Scientist: The target is a DUF6950 family protein from Alphaproteobacteria.

Target sequence: MHLDDYLDAASRRPWIYGGGHDGWQGHDCTLFLANWAHSFGRGDPGVYRGSYATKEEAVAIIERARGLVPLIMTALVNVGWRGRDGDPQDGDIGVVVCDGIDVGAIRRGRRWIIADEHQLAHLPGNLFIRTVWHP

Starting binder sequence: NELKEELIRILKLMYKFKRRRMRRQNEEEEDEEEEEKDYTSVAIEIFNYFKDLPDEQVAKLARGQFYSDDPELRKLIERFLELFRKYKKEQ

Predicted structure:
């Protein structure tokens, strides 16, 4: 799937922690990333898809993984993604720091795209990067 | 313990290696002290996650996460995995 087509479709997905009963009815901040990576046809990195329904449960999953970086690293490496060698490129997934908070994002042009409860937000591309993965 | 400290040090080096290849993305307003805390924070975070995983899974994750065409980074990965197996055996 082309990145711009994915982002257009994702902009219309409902916000549902865990994605709903079957895990595919909506997305949240991490399933937004998992859905993009899933579109590459190497398996679903959303291993907790459909297993939680609340913000508190989503936070607990991140805490059990010791943080957002370990959680996303495991999910992506297990479906064939690798740490990016060099500058981020379109379609890469990264963990960046926005207002002191780690956020998972998709690189598009000179922006980092995140899903929040109301919309896809476009963050500056020069935010501090903890790490980046490519397909 | 000496192995734990060395493992965290190697993780930090691998992370810094990858981050240096992205330096122009971070050219704005990064002071060296904050960078150092961030590298240390990530290394500890990854170590604490790895220590509870099977060795084969750690190997897969480390090789994927720190993948590079730079032979020095590849050597660091393999050294990390060698010492990690020794650390796990001593637990």
């Amino acid at each position: 799937m082309h990145l711009d087509d994915y982002l257009d479709a994702a902009s219309r997905r409902p916000w549902i922690y865990g994605g709903g009963h079957d895990g595919w009815q909506g997305h949240d901040c991490t399933l937004f990333l998992a859905n993009w990576a899933h579109s590459f046809g190497r398996g679903d990195p959303g291993v907790y898809r459909g297993s939680y329904a609340t913000k508190e449960e989503a936070v607990a999953i991140i805490e059990r993984a010791r943080g957002l970086v370990p959680l996303i690293m495991t999910a992506l490496v297990n479906v064939g993604w690798r740490g990016r060698d060099g500058d981020p490129q379109d379609g890469d997934i990264g963990v960046v720091v926005c207002d002191g908070i780690d956020v998972g994002a998709i690189r598009r042009g000179r922006r980092w795209i995140i899903a929040d409860e109301h919309q896809l937000a476009h963050l500056p591309g020069n935010l501090f990067i903890r790490t980046v993965w490519h397909p | 313990n000496e192995l734990k400290e060395e493992l965290i040090r190697i993780l930090k080096l691998m992370y810094k290696f990858k981050r240096r290849r992205m330096r122009r993305q971070n050219e704005e307003e990064e002071d060296e002290e904050e960078e150092e805390k961030d590298y240390t924070s990530v290394a500890i975070e990854i170590f604490n996650y790895f220590k509870d995983l099977p060795d084969e899974q750690v190997a897969k994750l480390a090789r994927g996460q720190f993948y590079s065409d730079d032979p020095e980074l590849r050597k660091l990965i393999e050294r990390f995995l060698e010492l990690f197996r020794k650390y796990k055996k001593e637990q």

All structures and outcomes here are model predictions, so experiments might show something different.

The first step is p.Asn48Leu + p.Ser68Pro in the binder. What happens?

Colleague: The predicted effect is strongly negative. Asn48, in helix 2, only grazes the target's Arg66, while loop residue Ser68 hydrogen-bonds to the target's Asp85. Proline lacks that hydroxyl and restricts the backbone, which may matter, but the variant has no reliable pose to inspect. The starting design remains the incumbent, our best so far.

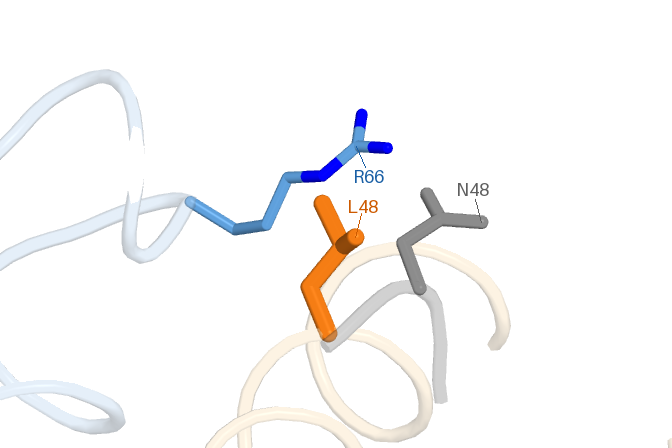
p.Asn48Leu near target Arg66, with the variant overlaid on the earlier pose, the old side chain gray, the new one orange and target residues blue. Dashes in these pictures mark polar contacts in a single prediction; the text goes by what most predictions agree on, which may be fewer bonds.

Scientist: What about p.Ser68Lys + p.Asp69Tyr?

Colleague: Predicted affinity decreases sharply. Lysine beside the target's Asp85 sounds attractive, as does removing the like charge of binder Asp69. Yet the serine's hydrogen bond is given up again, and no convincing complex emerges. Both replacements are dropped.

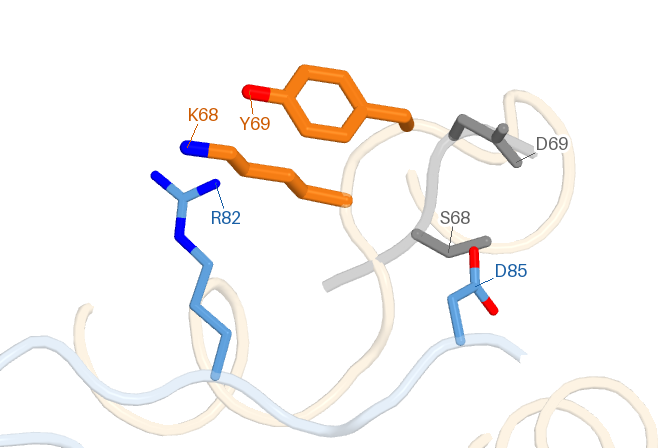
p.Ser68Lys and p.Asp69Tyr near target Arg82 and Asp85, overlaid on the earlier pose.

Scientist: And p.Glu28Asn + p.Gln65Tyr?

Colleague: That is predicted to be highly deleterious, so the incumbent stands. Loop position 28 has no stable contact either way. Gln65, in helix 3, hydrogen-bonds to the target's Thr131 and Trp133; tyrosine packs there but loses those bonds, perhaps the main cost. Despite new backbone bonds elsewhere, binder Asp38 also loses its salt bridge to target Arg130.

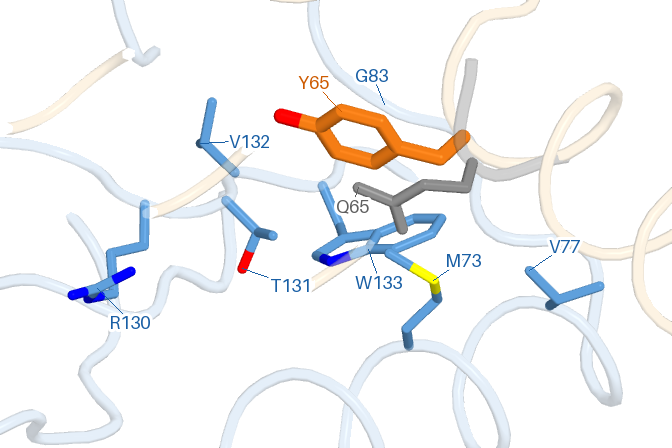
p.Gln65Tyr among target residues including Met73, Thr131 and Trp133.

Scientist: How does p.Tyr15Trp + p.Leu61Trp + p.Gly64Phe fare?

Colleague: It is computed to be very unfavorable and is discarded. In the incumbent, Tyr15 of helix 1 meets the target's Arg130, Leu61 rests on target Thr74 and Val77, and Gly64 forms a backbone hydrogen bond with target Gly83. Larger rings could crowd these sites, though without a trustworthy pose that is conjecture.

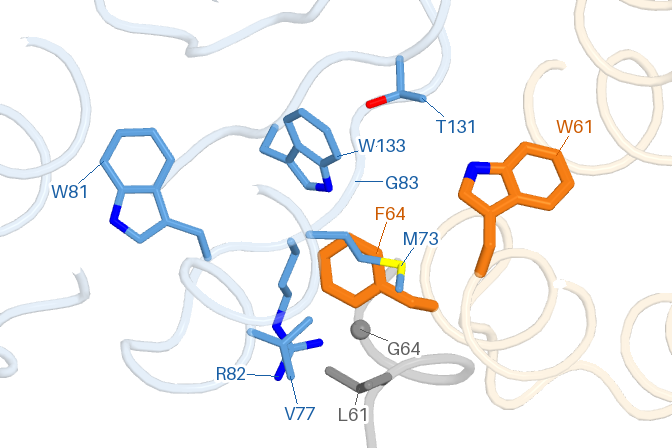
p.Leu61Trp and p.Gly64Phe near target Met73, Val77, Gly83 and Trp133.

Scientist: Next is p.Lys18Asn + p.Arg21Leu + p.Glu30Pro.

Colleague: This is predicted to weaken binding greatly, and the incumbent stays. Lys18 and Arg21, in helix 1, both form salt bridges with the target's Asp85, and loop residue Glu30 lies against target Phe128. Removing both positive charges is a plausible cause, as is the proline, but the variant's placement is too uncertain to tell.

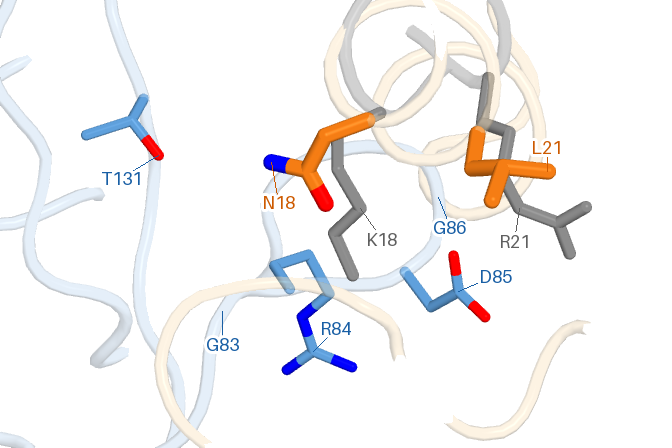
p.Lys18Asn and p.Arg21Leu near target Gly83 and Asp85, overlaid on the earlier pose.

Scientist: What does p.Met22Arg + p.Glu45Gln + p.Tyr67Asp do?

Colleague: Predicted affinity increases, making this the new incumbent. At loop position 22, arginine keeps methionine's contact with the target's Ile129 and trades target Val132 for Gly86 and Asp87. Gln45, in helix 2, still touches target Pro70 without placing a negative charge near target Asp102. Asp67, like the tyrosine, lies against target Arg82. Each replacement suits the local charge, but their contributions can't be separated.

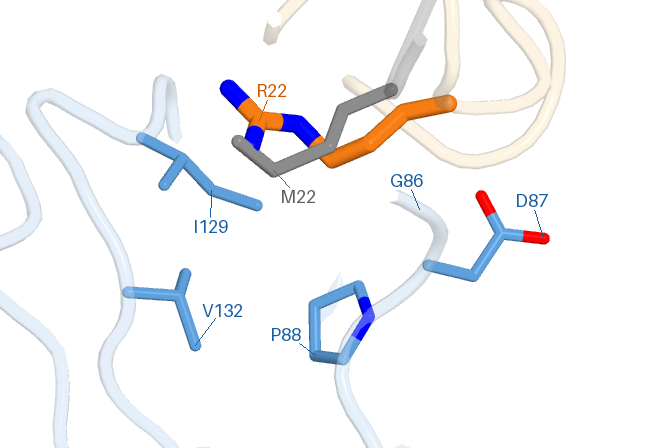
p.Met22Arg beside target Gly86, Asp87, Ile129 and Val132.

Scientist: On that background, p.Glu27Leu + p.Tyr49Glu?

Colleague: The pair is predicted to be neutral and isn't kept. Loop position 27 loses contact with the target's Ile129. Tyr49, in helix 2, spreads over target Ala65, Arg66, Pro70, Met73 and Thr74, whereas glutamate touches only Pro70. The contacts don't explain why so much loss costs so little.

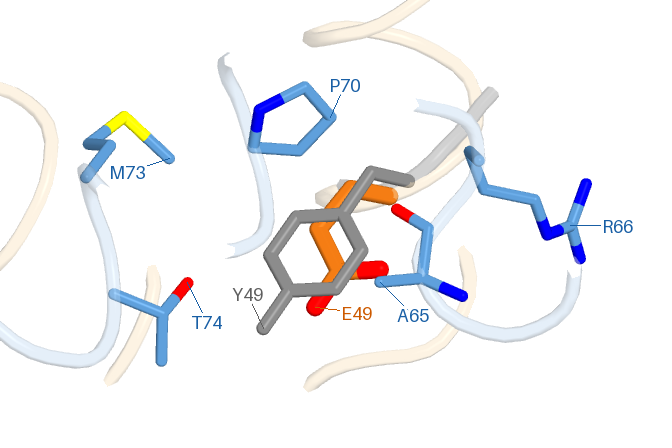
p.Tyr49Glu facing target Ala65, Arg66, Pro70, Met73 and Thr74.

Scientist: Then p.Asp38Leu + p.Val42Thr?

Colleague: The predicted effect is positive, and both enter the incumbent. In helix 2, Leu38 gives up aspartate's salt bridge to the target's Arg130, but keeps the backbone bond and packs against target Val97 as well as Phe128. Thr42 hydrogen-bonds to Arg130, which valine merely touched, and so does binder Ser41. This patch seems to suit a hydrophobic side chain, with hydroxyls nearby for the arginine.

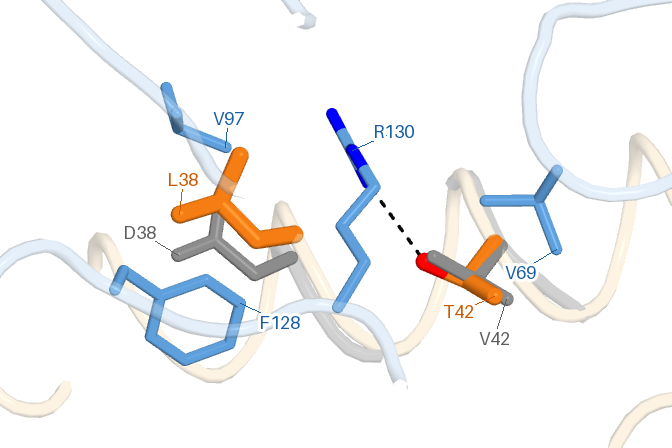
p.Asp38Leu and p.Val42Thr near target Val69, Val97, Phe128 and Arg130.

Scientist: How about p.Glu35Ala + p.Gln65Met?

Colleague: That is predicted to weaken binding, so neither carries forward. Ala35, in helix 2, hardly reaches the target's Phe128, which glutamate leaned on. Met65 retains packing against target Met73 and Trp133 but loses glutamine's hydrogen bonds. As with tyrosine, filling the space appears insufficient.

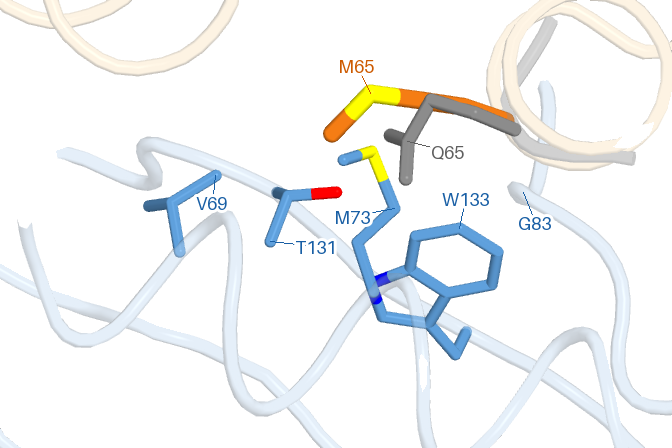
p.Gln65Met near target Met73, Thr131 and Trp133.

Scientist: What comes of p.Lys18Ala + p.Ser41Lys?

Colleague: Predicted affinity is essentially unchanged, and the incumbent holds. Ala18 loses the salt bridge to the target's Asp85 and the bond to target Gly83. Lys41 swaps a hydrogen bond with target Arg130 for a like charge beside it. New backbone bonds elsewhere may compensate; either way, Lys18 looks dispensable here.

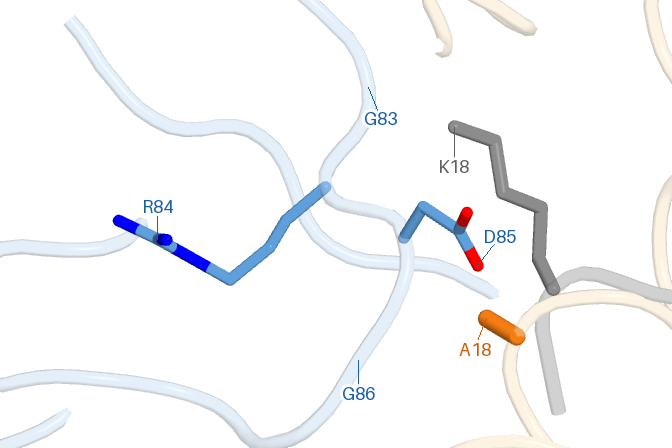
p.Lys18Ala beside target Gly83, Arg84, Asp85 and Gly86.

Scientist: And p.Asn26Val + p.Glu30Leu?

Colleague: Those are predicted to be beneficial and join the incumbent. Neither loop position had a lasting contact just before this step. Now Val26 sits against the target's Asp87 and Pro88, and Leu30 against target Phe128. Binder Arg23 also gains a salt bridge to Asp87, and binder Glu27 reaches Phe128. Nonpolar side chains may help settle this highly charged loop onto the target.

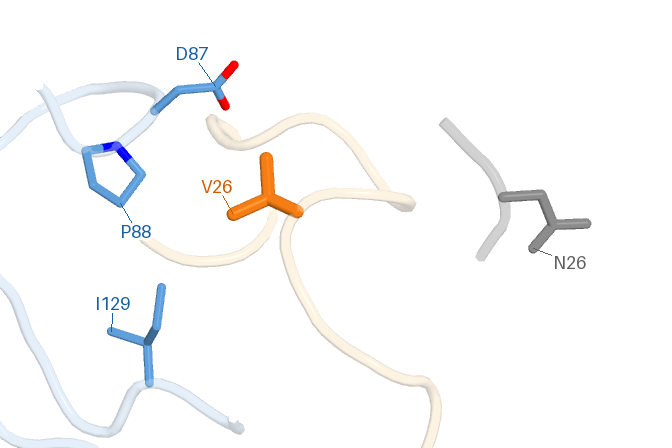
p.Asn26Val near target Asp87, Pro88 and Ile129, with the old binder overlaid on the new pose.

Scientist: Now p.Arg23Ile + p.Leu61Ile + p.Ser68Thr?

Colleague: The combination is computed to be unfavorable and is set aside. Ile23 keeps the backbone bond to the target's Asp87 but loses the salt bridge. Ile61, branched closer to the backbone than leucine, no longer reaches target Val77. Thr68 preserves the hydrogen bond to target Asp85, so the other replacements are likelier causes.

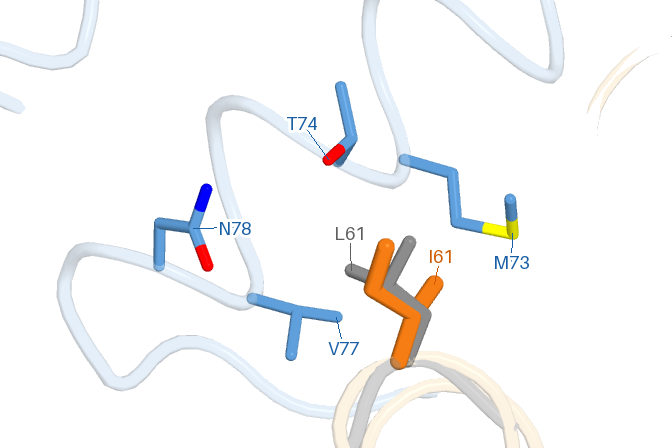
p.Leu61Ile facing target Met73, Thr74, Val77 and Asn78.

Scientist: What about p.Ile46Met + p.Asp67Tyr?

Colleague: The predicted effect is negligible, so the incumbent remains. Met46, in helix 2, keeps isoleucine's packing on the target's Pro70 and Met73 but misses Val69. Tyr67 touches target Arg82 just as aspartate does. That reversal suggests Asp67 contributed little to the earlier gain, although its partner replacement could mask an effect.

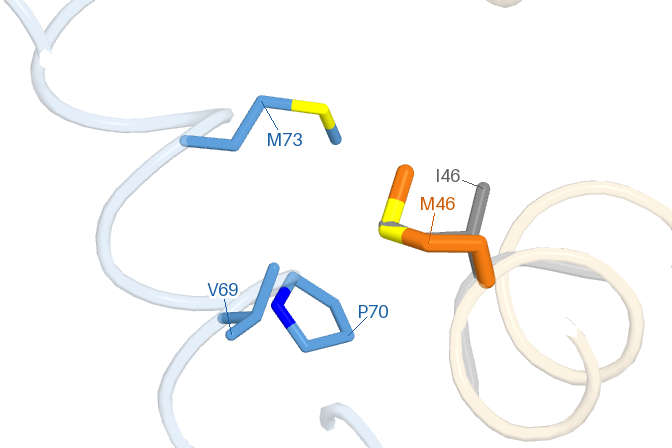
p.Ile46Met against target Val69, Pro70 and Met73.

Scientist: How does p.Leu61His + p.Gln65Leu turn out?

Colleague: Predicted affinity decreases, and both are dropped. The more polar His61 touches the target's Met73 and Val77 but loses Thr74. Leu65 packs against target Thr131 and Trp133 without hydrogen-bonding to them, a loss shared with tyrosine and methionine. Binder Gln45 and Ile46 also slip off target Pro70.

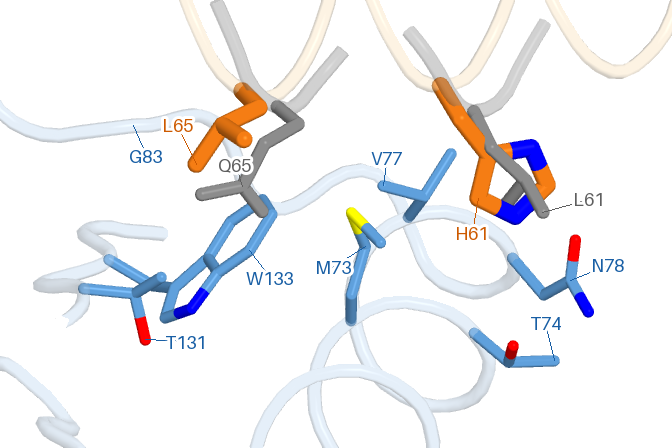
p.Leu61His and p.Gln65Leu near target Met73, Thr74, Val77, Thr131 and Trp133.

Scientist: And p.Tyr39Arg + p.Phe50Leu?

Colleague: They are predicted to be severely deleterious, leaving the incumbent in place. In helix 2, Tyr39 lies against the target's Phe128 and Phe50 against target Met73. These rings may provide hydrophobic packing or support the binder's own fold. With no dependable pose for the variant, the cause stays open.

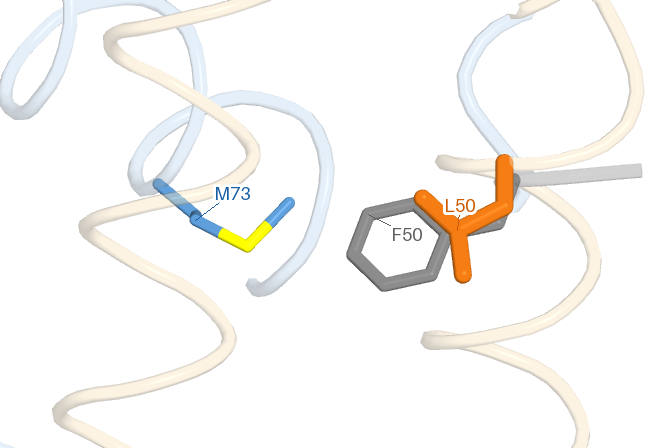
p.Phe50Leu near target Met73, overlaid on the earlier pose.

Scientist: What does p.Arg22Gln + p.Ser68Ala give?

Colleague: The predicted effect is negative, so neither is retained. Gln22 gains a hydrogen bond to the backbone of target Gly86, but loses contact with target Ile129 and removes a positive charge near target Asp87. Ala68 touches target Asp85 without hydrogen-bonding. Binder Val26 and Glu27 lose contacts too, suggesting a looser loop.

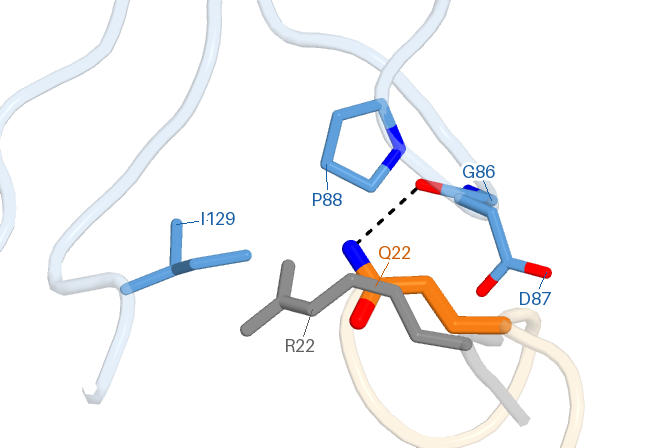
p.Arg22Gln beside target Gly86, Asp87, Pro88 and Ile129.

Scientist: And p.Glu27Lys + p.Leu61Ile?

Colleague: This pair is predicted to weaken binding and isn't adopted. Glu27 packs against the target's Phe128 and Ile129 and hydrogen-bonds to the latter's backbone; lysine makes no stable contact, and binder Val26 and Glu28 also disengage. Leucine at 27 was tolerated earlier, so this position may matter only with the loop seated. Ile61 again misses target Val77, so either replacement could be responsible.

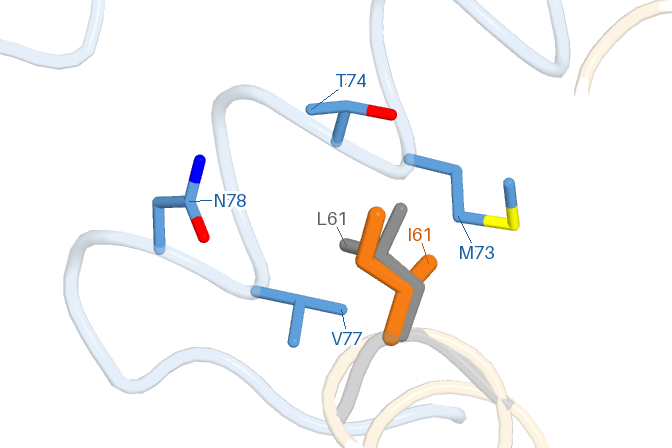
p.Leu61Ile near target Met73, Thr74, Val77 and Asn78.

Scientist: Which design is best overall?

Colleague: The incumbent carrying p.Met22Arg + p.Asn26Val + p.Glu30Leu + p.Asp38Leu + p.Val42Thr + p.Glu45Gln + p.Tyr67Asp. Its predicted binding is far better than the starting design's, with a confidently modelled interface.

Final binder sequence: NELKEELIRILKLMYKFKRRRRRRQVEEELDEEEEEKLYTSTAIQIFNYFKDLPDEQVAKLARGQFDSDDPELRKLIERFLELFRKYKKEQ

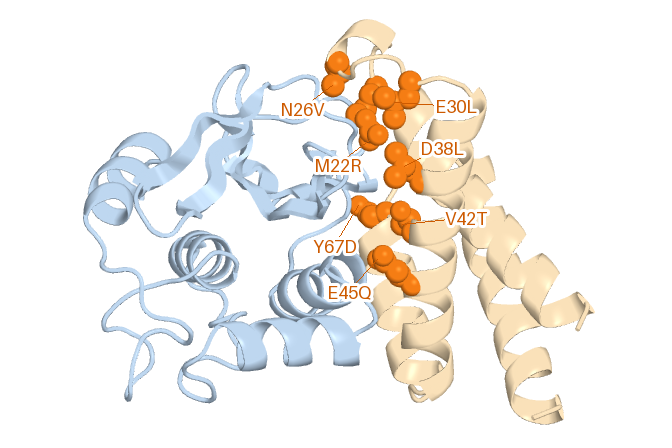
The whole final complex, with the target pale blue, the binder pale orange and side chains that differ from the start as orange spheres.

Scientist: So what does this target want from a binder?

Colleague: Since replacements always come in groups, the lessons for single positions are inferences. The predictions favor nonpolar side chains at binder positions 26, 30 and 38, covering the target's Pro88 and Phe128, with a hydroxyl at 42 for target Arg130. They favor arginines at binder positions 22 and 23 near target Asp87, and a neutral residue at 45 near target Asp102.

They also favor keeping binder Leu61 across target Met73, Thr74 and Val77, Gln65 for its hydrogen bonds to target Thr131 and Trp133, and a small hydroxyl at 68 for target Asp85. Binder Gly64, Arg21, Glu27, Tyr39 and Phe50 look worth preserving, while positions 18, 41, 46, 49 and 67 appear more forgiving.

The changes to avoid, on these predictions, are bulky rings crowded into helix 3, prolines at binder positions 30 and 68, stripping both positive charges from beside target Asp85, and trading Gln65's hydrogen bonds for packing alone.